Interviewer: The target is a SnoaL-like domain-containing protein from Actinomycetes, possibly just one domain of it: MDERGARAIVEEMLRRQQAGDDTFLDELVAVDMVNHAAGPQGRSGLAWILRTIDHDLGPVTLGQHHLIGNGDTVAQHLTLHGTHRESTMPLLADVPPSGRPTSWTFIHIWRVADEIIVEHWACRDDMGLLEQVRG

The starting binder is a nanobody, numbered sequentially along its chain: QVQLVESGGGLVQPGGSLRLSCAASGIDFGFSIVGWYRQAPGKQRELVARSFGDWGTYYADSVKGRFTISRDNDKSTVYLQMNSLKPEDTAVYYCNILVFGPDSTDADDSWGQGTQVTVSS

A model of the two together, with the target as the first chain:
Amino acid sequence: MDERGARAIVEEMLRRQQAGDDTFLDELVAVDMVNHAAGPQGRSGLAWILRTIDHDLGPVTLGQHHLIGNGDTVAQHLTLHGTHRESTMPLLADVPPSGRPTSWTFIHIWRVADEIIVEHWACRDDMGLLEQVRG
Amino acid sequence: QVQLVESGGGLVQPGGSLRLSCAASGIDFGFSIVGWYRQAPGKQRELVARSFGDWGTYYADSVKGRFTISRDNDKSTVYLQMNSLKPEDTAVYYCNILVFGPDSTDADDSWGQGTQVTVSS
Repeated sequence: MDERGARAIVEEMLRRQQAGDDTFLDELVAVDMVNHAAGPQGRSGLAWILRTIDHDLGPVTLGQHHLIGNGDTVAQHLTLHGTHRESTMPLLADVPPSGRPTSWTFIHIWRVADEIIVEHWACRDDMGLLEQVRG
Repeated sequence: QVQLVESGGGLVQPGGSLRLSCAASGIDFGFSIVGWYRQAPGKQRELVARSFGDWGTYYADSVKGRFTISRDNDKSTVYLQMNSLKPEDTAVYYCNILVFGPDSTDADDSWGQGTQVTVSS
């Protein structure tokens, strides 16, 4: 997969996420996607992570800042905007729901093969989120 | 329906150990958030430990280093190993499972009946 193709897949995933169209999981993410970041493996693991985030911080909106490709690998720099409604995810387990607006910035790295996302890495500004919800 | 059965409670001397078990039926543990809470007489129920599967584990400060949560997905069972028990650990211990439905706001929150732990000389 060349850079243009890999970037297009990640942009389509974002478009569907922003539209609330969860078909991107079945259509763009491999069943056995390898996750190198915190959290469970595979398509079902990614789905579970996203549902947990939406439960705690939803409704979420995504703002993309940069999308940088190199071959089959895409770095996606974005911010997740939400409201701290619940505290079920590990990062928030000891923080009572604050009701505060949140901005949580990530760099994801996705690898794409045959128009399917097969691998994932992430760096997350977890301390920034905690600072916002602890006040 | 998810059903939870706790066991392993009892009376123990200070410094002793107990292992609590929570057997679940009607659920695949792989993506469940499972936890142990406790409620002492006259106090509110508090979170003791929570397992997020591969995503991580949480422990309350009062039990960190002494208690260990673990799970056996093949048996759909979560455990709480409690070491170096203190009188202030005396409480009814409850198993809790949180499972997300197809809607992100549709969380199924199931609780067991509890098992008594008493730490007394």

How does it sit on the target?

Designer: It has no reliable placement, so we can't yet say what any residue touches. The structures and binding effects we discuss may be plausible, but all are computed rather than measured.

Interviewer: The first step changes the binder's F to I at position 52 in CDR2 and S to D at position 104 in CDR3. If I'm considering ordering it, is it better or worse than the start?

Designer: Worse; predicted binding drops. It removes a ring and adds a charge, but with neither design settled on the target, contacts can't explain the loss.

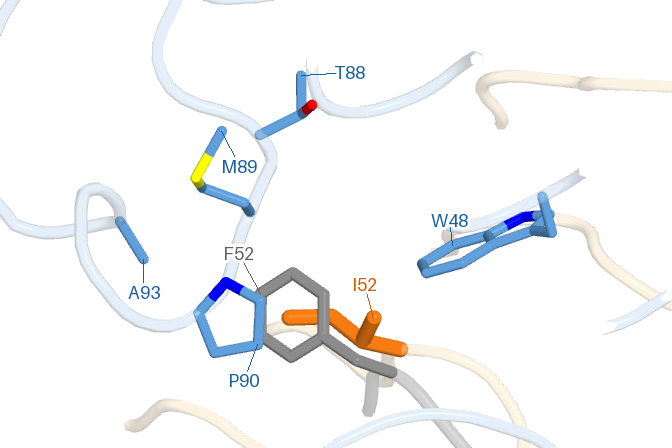
F to I at position 52 near target W48, T88, M89 and P90, with the old side chain gray, the new one orange and target residues blue. Throughout, dashed lines are the polar contacts of just the one model drawn; the description keeps to bonds found in a majority of the models.

Interviewer: Next, in CDR1, come F to Y at position 31 and I to P at position 33. Up, down or flat?

Designer: Down, in the prediction, and still without a definite position. Proline may constrain the loop awkwardly, though I can't separate that from tyrosine's added hydroxyl.

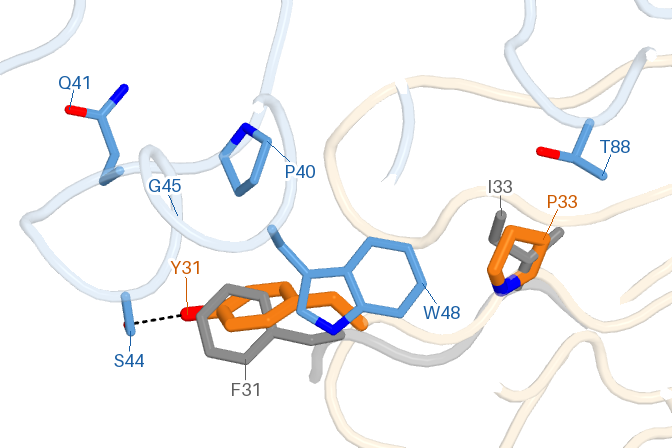
F to Y at position 31 and I to P at position 33, with target P40, S44, W48 and T88.

Interviewer: What happens with F to N at position 100 in CDR3, by itself?

Designer: Binding likely goes down. No trustworthy contacts emerge, but this lone substitution suggests that a large hydrophobic ring serves better here than a small amide.

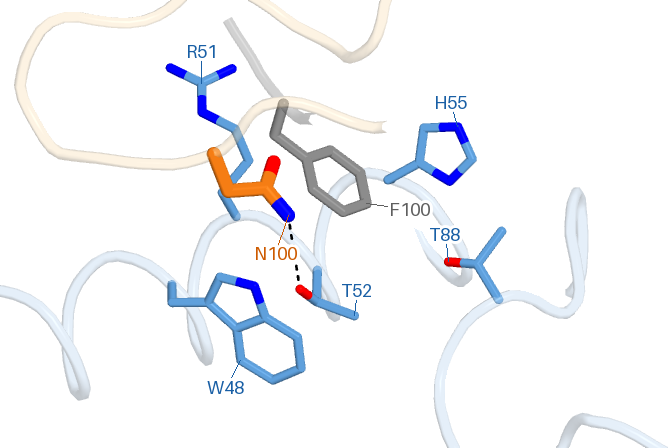
F to N at position 100, with target W48, R51, T52 and H55.

Interviewer: Take F to W at position 31 with L to Q at position 98 in CDR3. Does that lose affinity?

Designer: Yes, it's predicted to. The binder remains unplaced, and either the larger ring or the added polarity could be responsible.

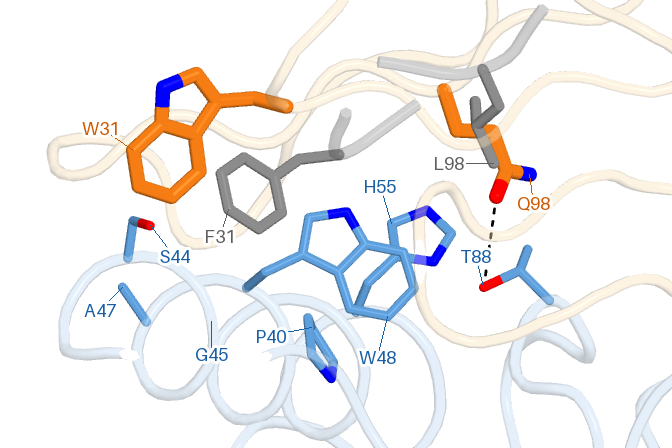
F to W at position 31 and L to Q at position 98, with target P40, W48, H55 and T88.

Interviewer: Would I be ordering a better or worse binder with F to L at position 52 and D to N at position 54, both in CDR2?

Designer: Worse, as modelled. The loop gives up a ring and a negative charge, with no dependable interface to show which matters.

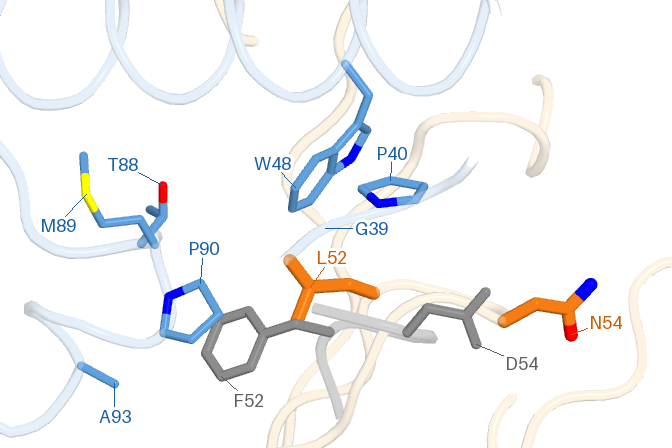
F to L at position 52 and D to N at position 54, with target P40, W48, M89 and P90.

Interviewer: In the same loop, D to L at position 54 and W to L at position 55: up, down or flat?

Designer: Predicted binding is down, and the placement stays uncertain. Losing tryptophan's broad surface might cost something, but so might losing the aspartate.

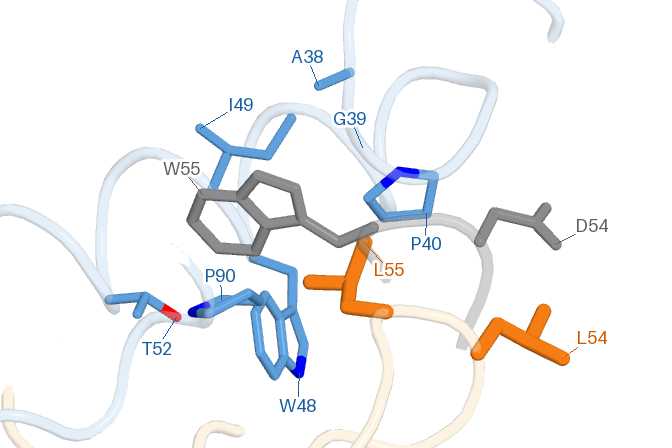
D to L at position 54 and W to L at position 55, with target G39, P40, W48 and P90.

Interviewer: What happens with V to A at position 34 in CDR1 and G to P at position 101 in CDR3?

Designer: Binding likely goes up, and the nanobody now takes a defined position. Its P101 makes a backbone hydrogen bond to R51 on a target helix, while its A34 has no consistent target contact. Replacing flexible glycine with proline may hold CDR3 in a useful shape, although the alanine could help indirectly. Both carry forward in the current lead.

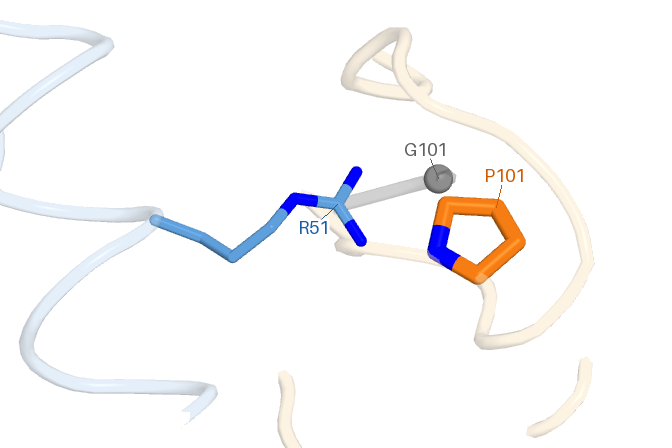
G to P at position 101, with target R51.

Interviewer: From there, consider Y to R at position 58 in CDR2 and T to N at position 105 in CDR3. What do the old residues touch, and is affinity lost?

Designer: The binder's Y58 rests against target A93 and D94, and its T105 only grazes target R51. Yes, predicted affinity falls sharply, and the placement becomes unreliable. Arginine might seem suited to the target's aspartate, but tyrosine's flat face may matter more. The substitutions aren't tested separately.

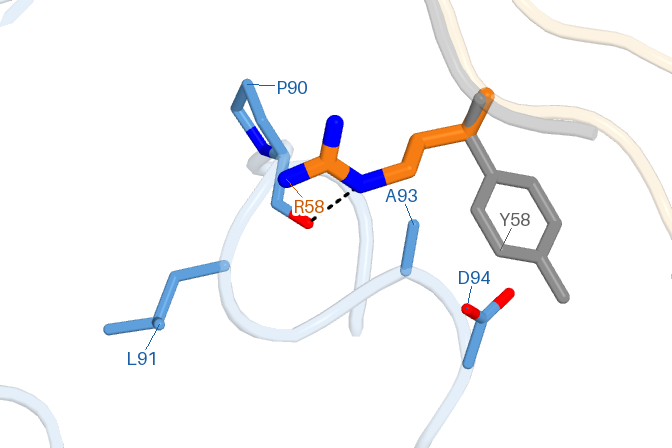
Y to R at position 58, with target P90, A93 and D94.

Interviewer: Now F to Q at position 52 and F to W at position 100. Should I expect better or worse than the current lead?

Designer: The binder's F52 lies against the target's M89 and P90, while its F100 nestles among helix residues W48, R51, T52 and H55. Expect much worse binding, with no clear arrangement left. Glutamine may be too polar for the first patch, or tryptophan too bulky for the second.

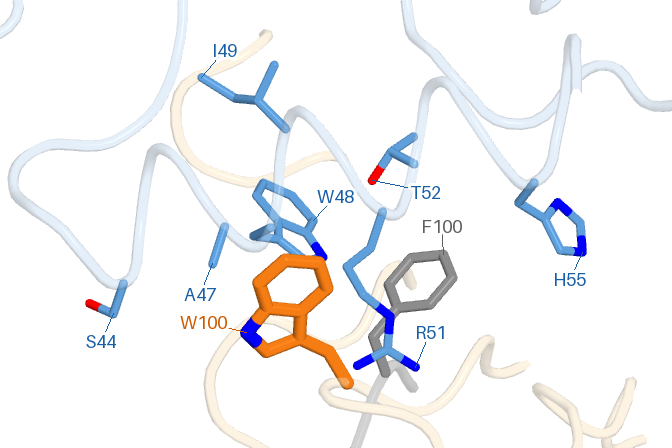
F to W at position 100, laid onto the earlier design's pose, with target W48, R51, T52 and H55.

Interviewer: F to N at position 100 returns, with S to P at position 104. Up, down or flat?

Designer: F100 covers that helix patch, and the binder's S104 hydrogen-bonds through its backbone to target R51. The prediction is far down, and the defined position disappears. Asparagine probably can't replace the ring's packing, consistent with its earlier solo result. Proline could also distort the backbone beside R51.

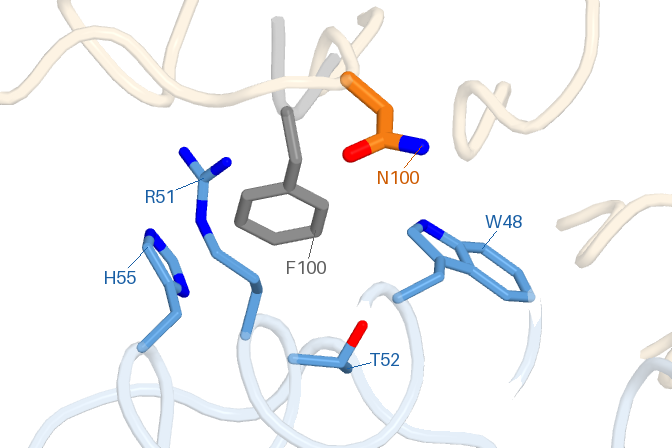
F to N at position 100, laid onto the earlier design's pose, with target W48, R51, T52 and H55.

Interviewer: What happens with F to K at position 52 and F to D at position 100, replacing the rings against target M89 and P90 and along the helix?

Designer: Binding likely goes down a long way, leaving no credible placement. Aspartate could in principle pair with target R51, but putting charges on two largely nonpolar contacts is probably costly.

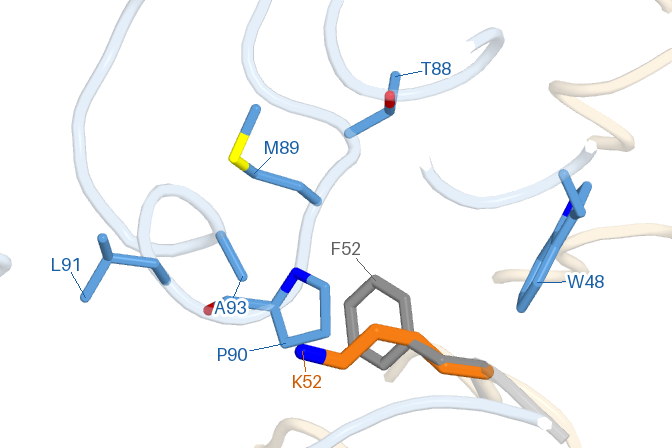
F to K at position 52, laid onto the earlier design's pose, with target W48, T88, M89 and P90.

Interviewer: Then there's I to V at position 33, which touches target W48, and F to Y at position 52, against target M89 and P90. Does this step lose affinity?

Designer: No, it gains predicted affinity. The binder's V33 touches target W48 and T88. Its Y52 keeps the ring's contacts, adds packing against T88 and hydrogen-bonds to that residue's backbone. Elsewhere, binder L98 gains contact with target H55, and binder W55 loses target A38. Tyrosine plausibly adds a polar anchor without sacrificing the ring, though valine may share the credit. Both join the current lead.

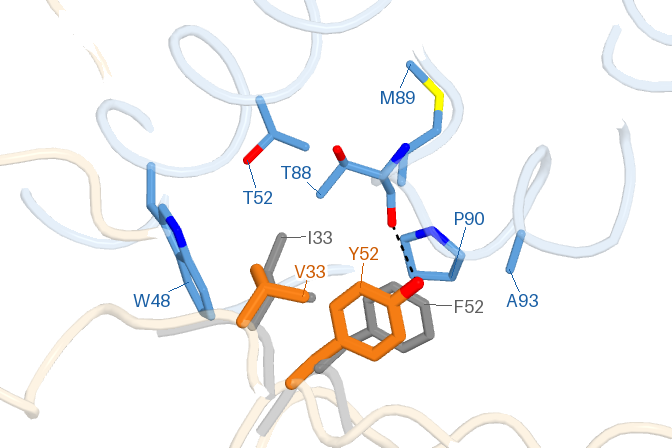
I to V at position 33 and F to Y at position 52, with target W48, T88, M89 and P90.

Interviewer: Suppose I order F to M at position 31, where the ring meets target S44 and W48. Better or worse?

Designer: Better; computed binding improves, and this becomes the current lead. M31 keeps W48, trades S44 for target P40 and gains a backbone hydrogen bond to W48. A flexible hydrophobic chain may fit here more easily than a ring, which would also agree with the earlier paired losses involving tyrosine and tryptophan.

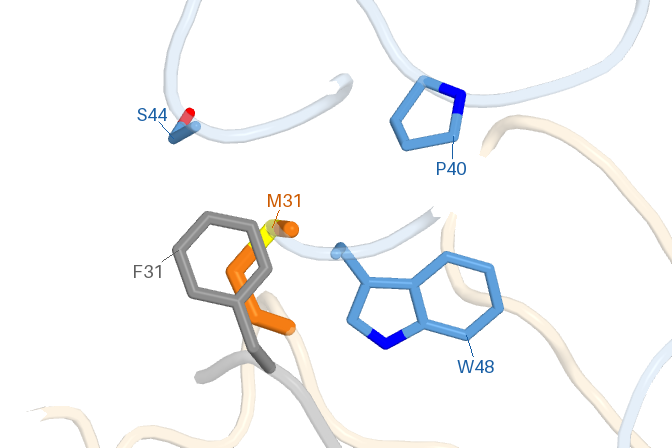
F to M at position 31, with target P40, S44 and W48.

Interviewer: R to H at position 50 in CDR2: up, down or flat?

Designer: The binder's R50 hydrogen-bonds to the backbone of target S87 and T88 and leans against T88. Predicted binding goes far down. Histidine still touches T88 but loses those bonds, probably because it lacks arginine's reach. The binder's F100, P101 and S104 all lose contact with target R51 too, suggesting that R50 helps position the wider interface.

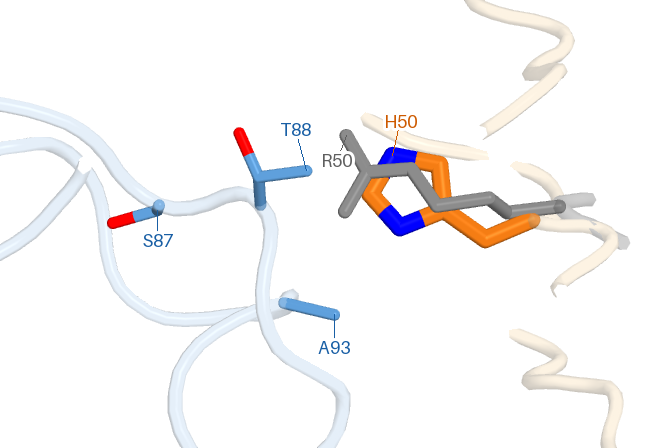
R to H at position 50, with target S87, T88 and A93.

Interviewer: What happens with R to F at position 50 and Y to E at position 52?

Designer: R50 holds that same loop backbone, while Y52 now contacts target W48, M89 and P90 and bonds to the backbone of T88. Binding likely drops steeply, and the binder no longer settles anywhere convincing. Phenylalanine can't donate arginine's hydrogen bonds, and glutamate replaces a ring with a charge beside nonpolar residues. Either could hurt.

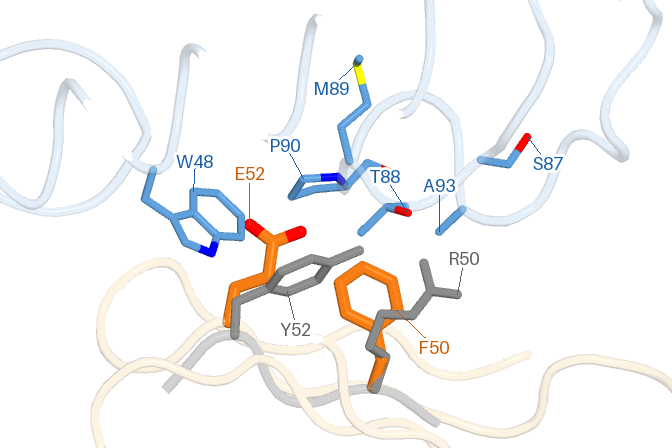
R to F at position 50 and Y to E at position 52, laid onto the earlier design's pose, with target W48, S87, T88, M89 and P90.

Interviewer: Which design is best overall?

Designer: The one carrying M31, V33, A34, Y52 and P101: QVQLVESGGGLVQPGGSLRLSCAASGIDFGMSVAGWYRQAPGKQRELVARSYGDWGTYYADSVKGRFTISRDNDKSTVYLQMNSLKPEDTAVYYCNILVFPPDSTDADDSWGQGTQVTVSS

It is predicted to bind far better than the start, with a confidently modelled interface.

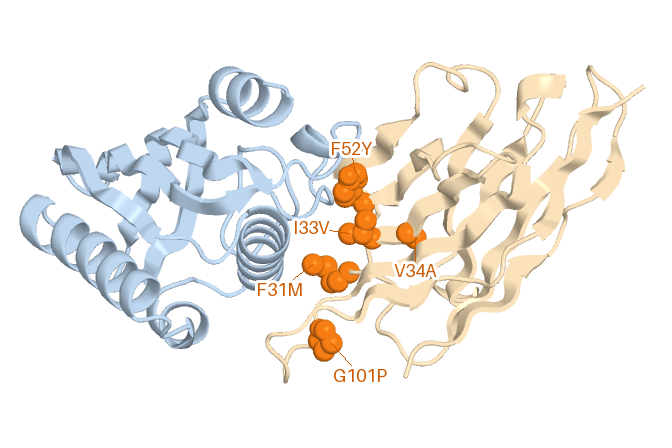
The final complex, with the target pale blue, the binder pale orange and side chains that differ from the start as orange spheres.

Interviewer: So what does this target want from a binder?

Designer: The predictions favor hydrophobic cover around the target's W48, supplied by binder M31, V33, Y52, W55 and F100. Position 31 suits flexible methionine, and 100 suits phenylalanine. Along the target's S87 to P90 loop, they favor arginine's long hydrogen-bonding reach at 50 and tyrosine's ring and hydroxyl at 52. Binder Y58 and framework L47 cover target A93, while the backbone at P101 and S104 engages target R51.

They disfavor replacing the arginine at 50, giving up the ring at 52 or 58, and putting small polar or charged residues at 100. The evidence is cleanest at 31, 50 and 100, where substitutions appear alone; elsewhere it rests on pairs and modelled contacts.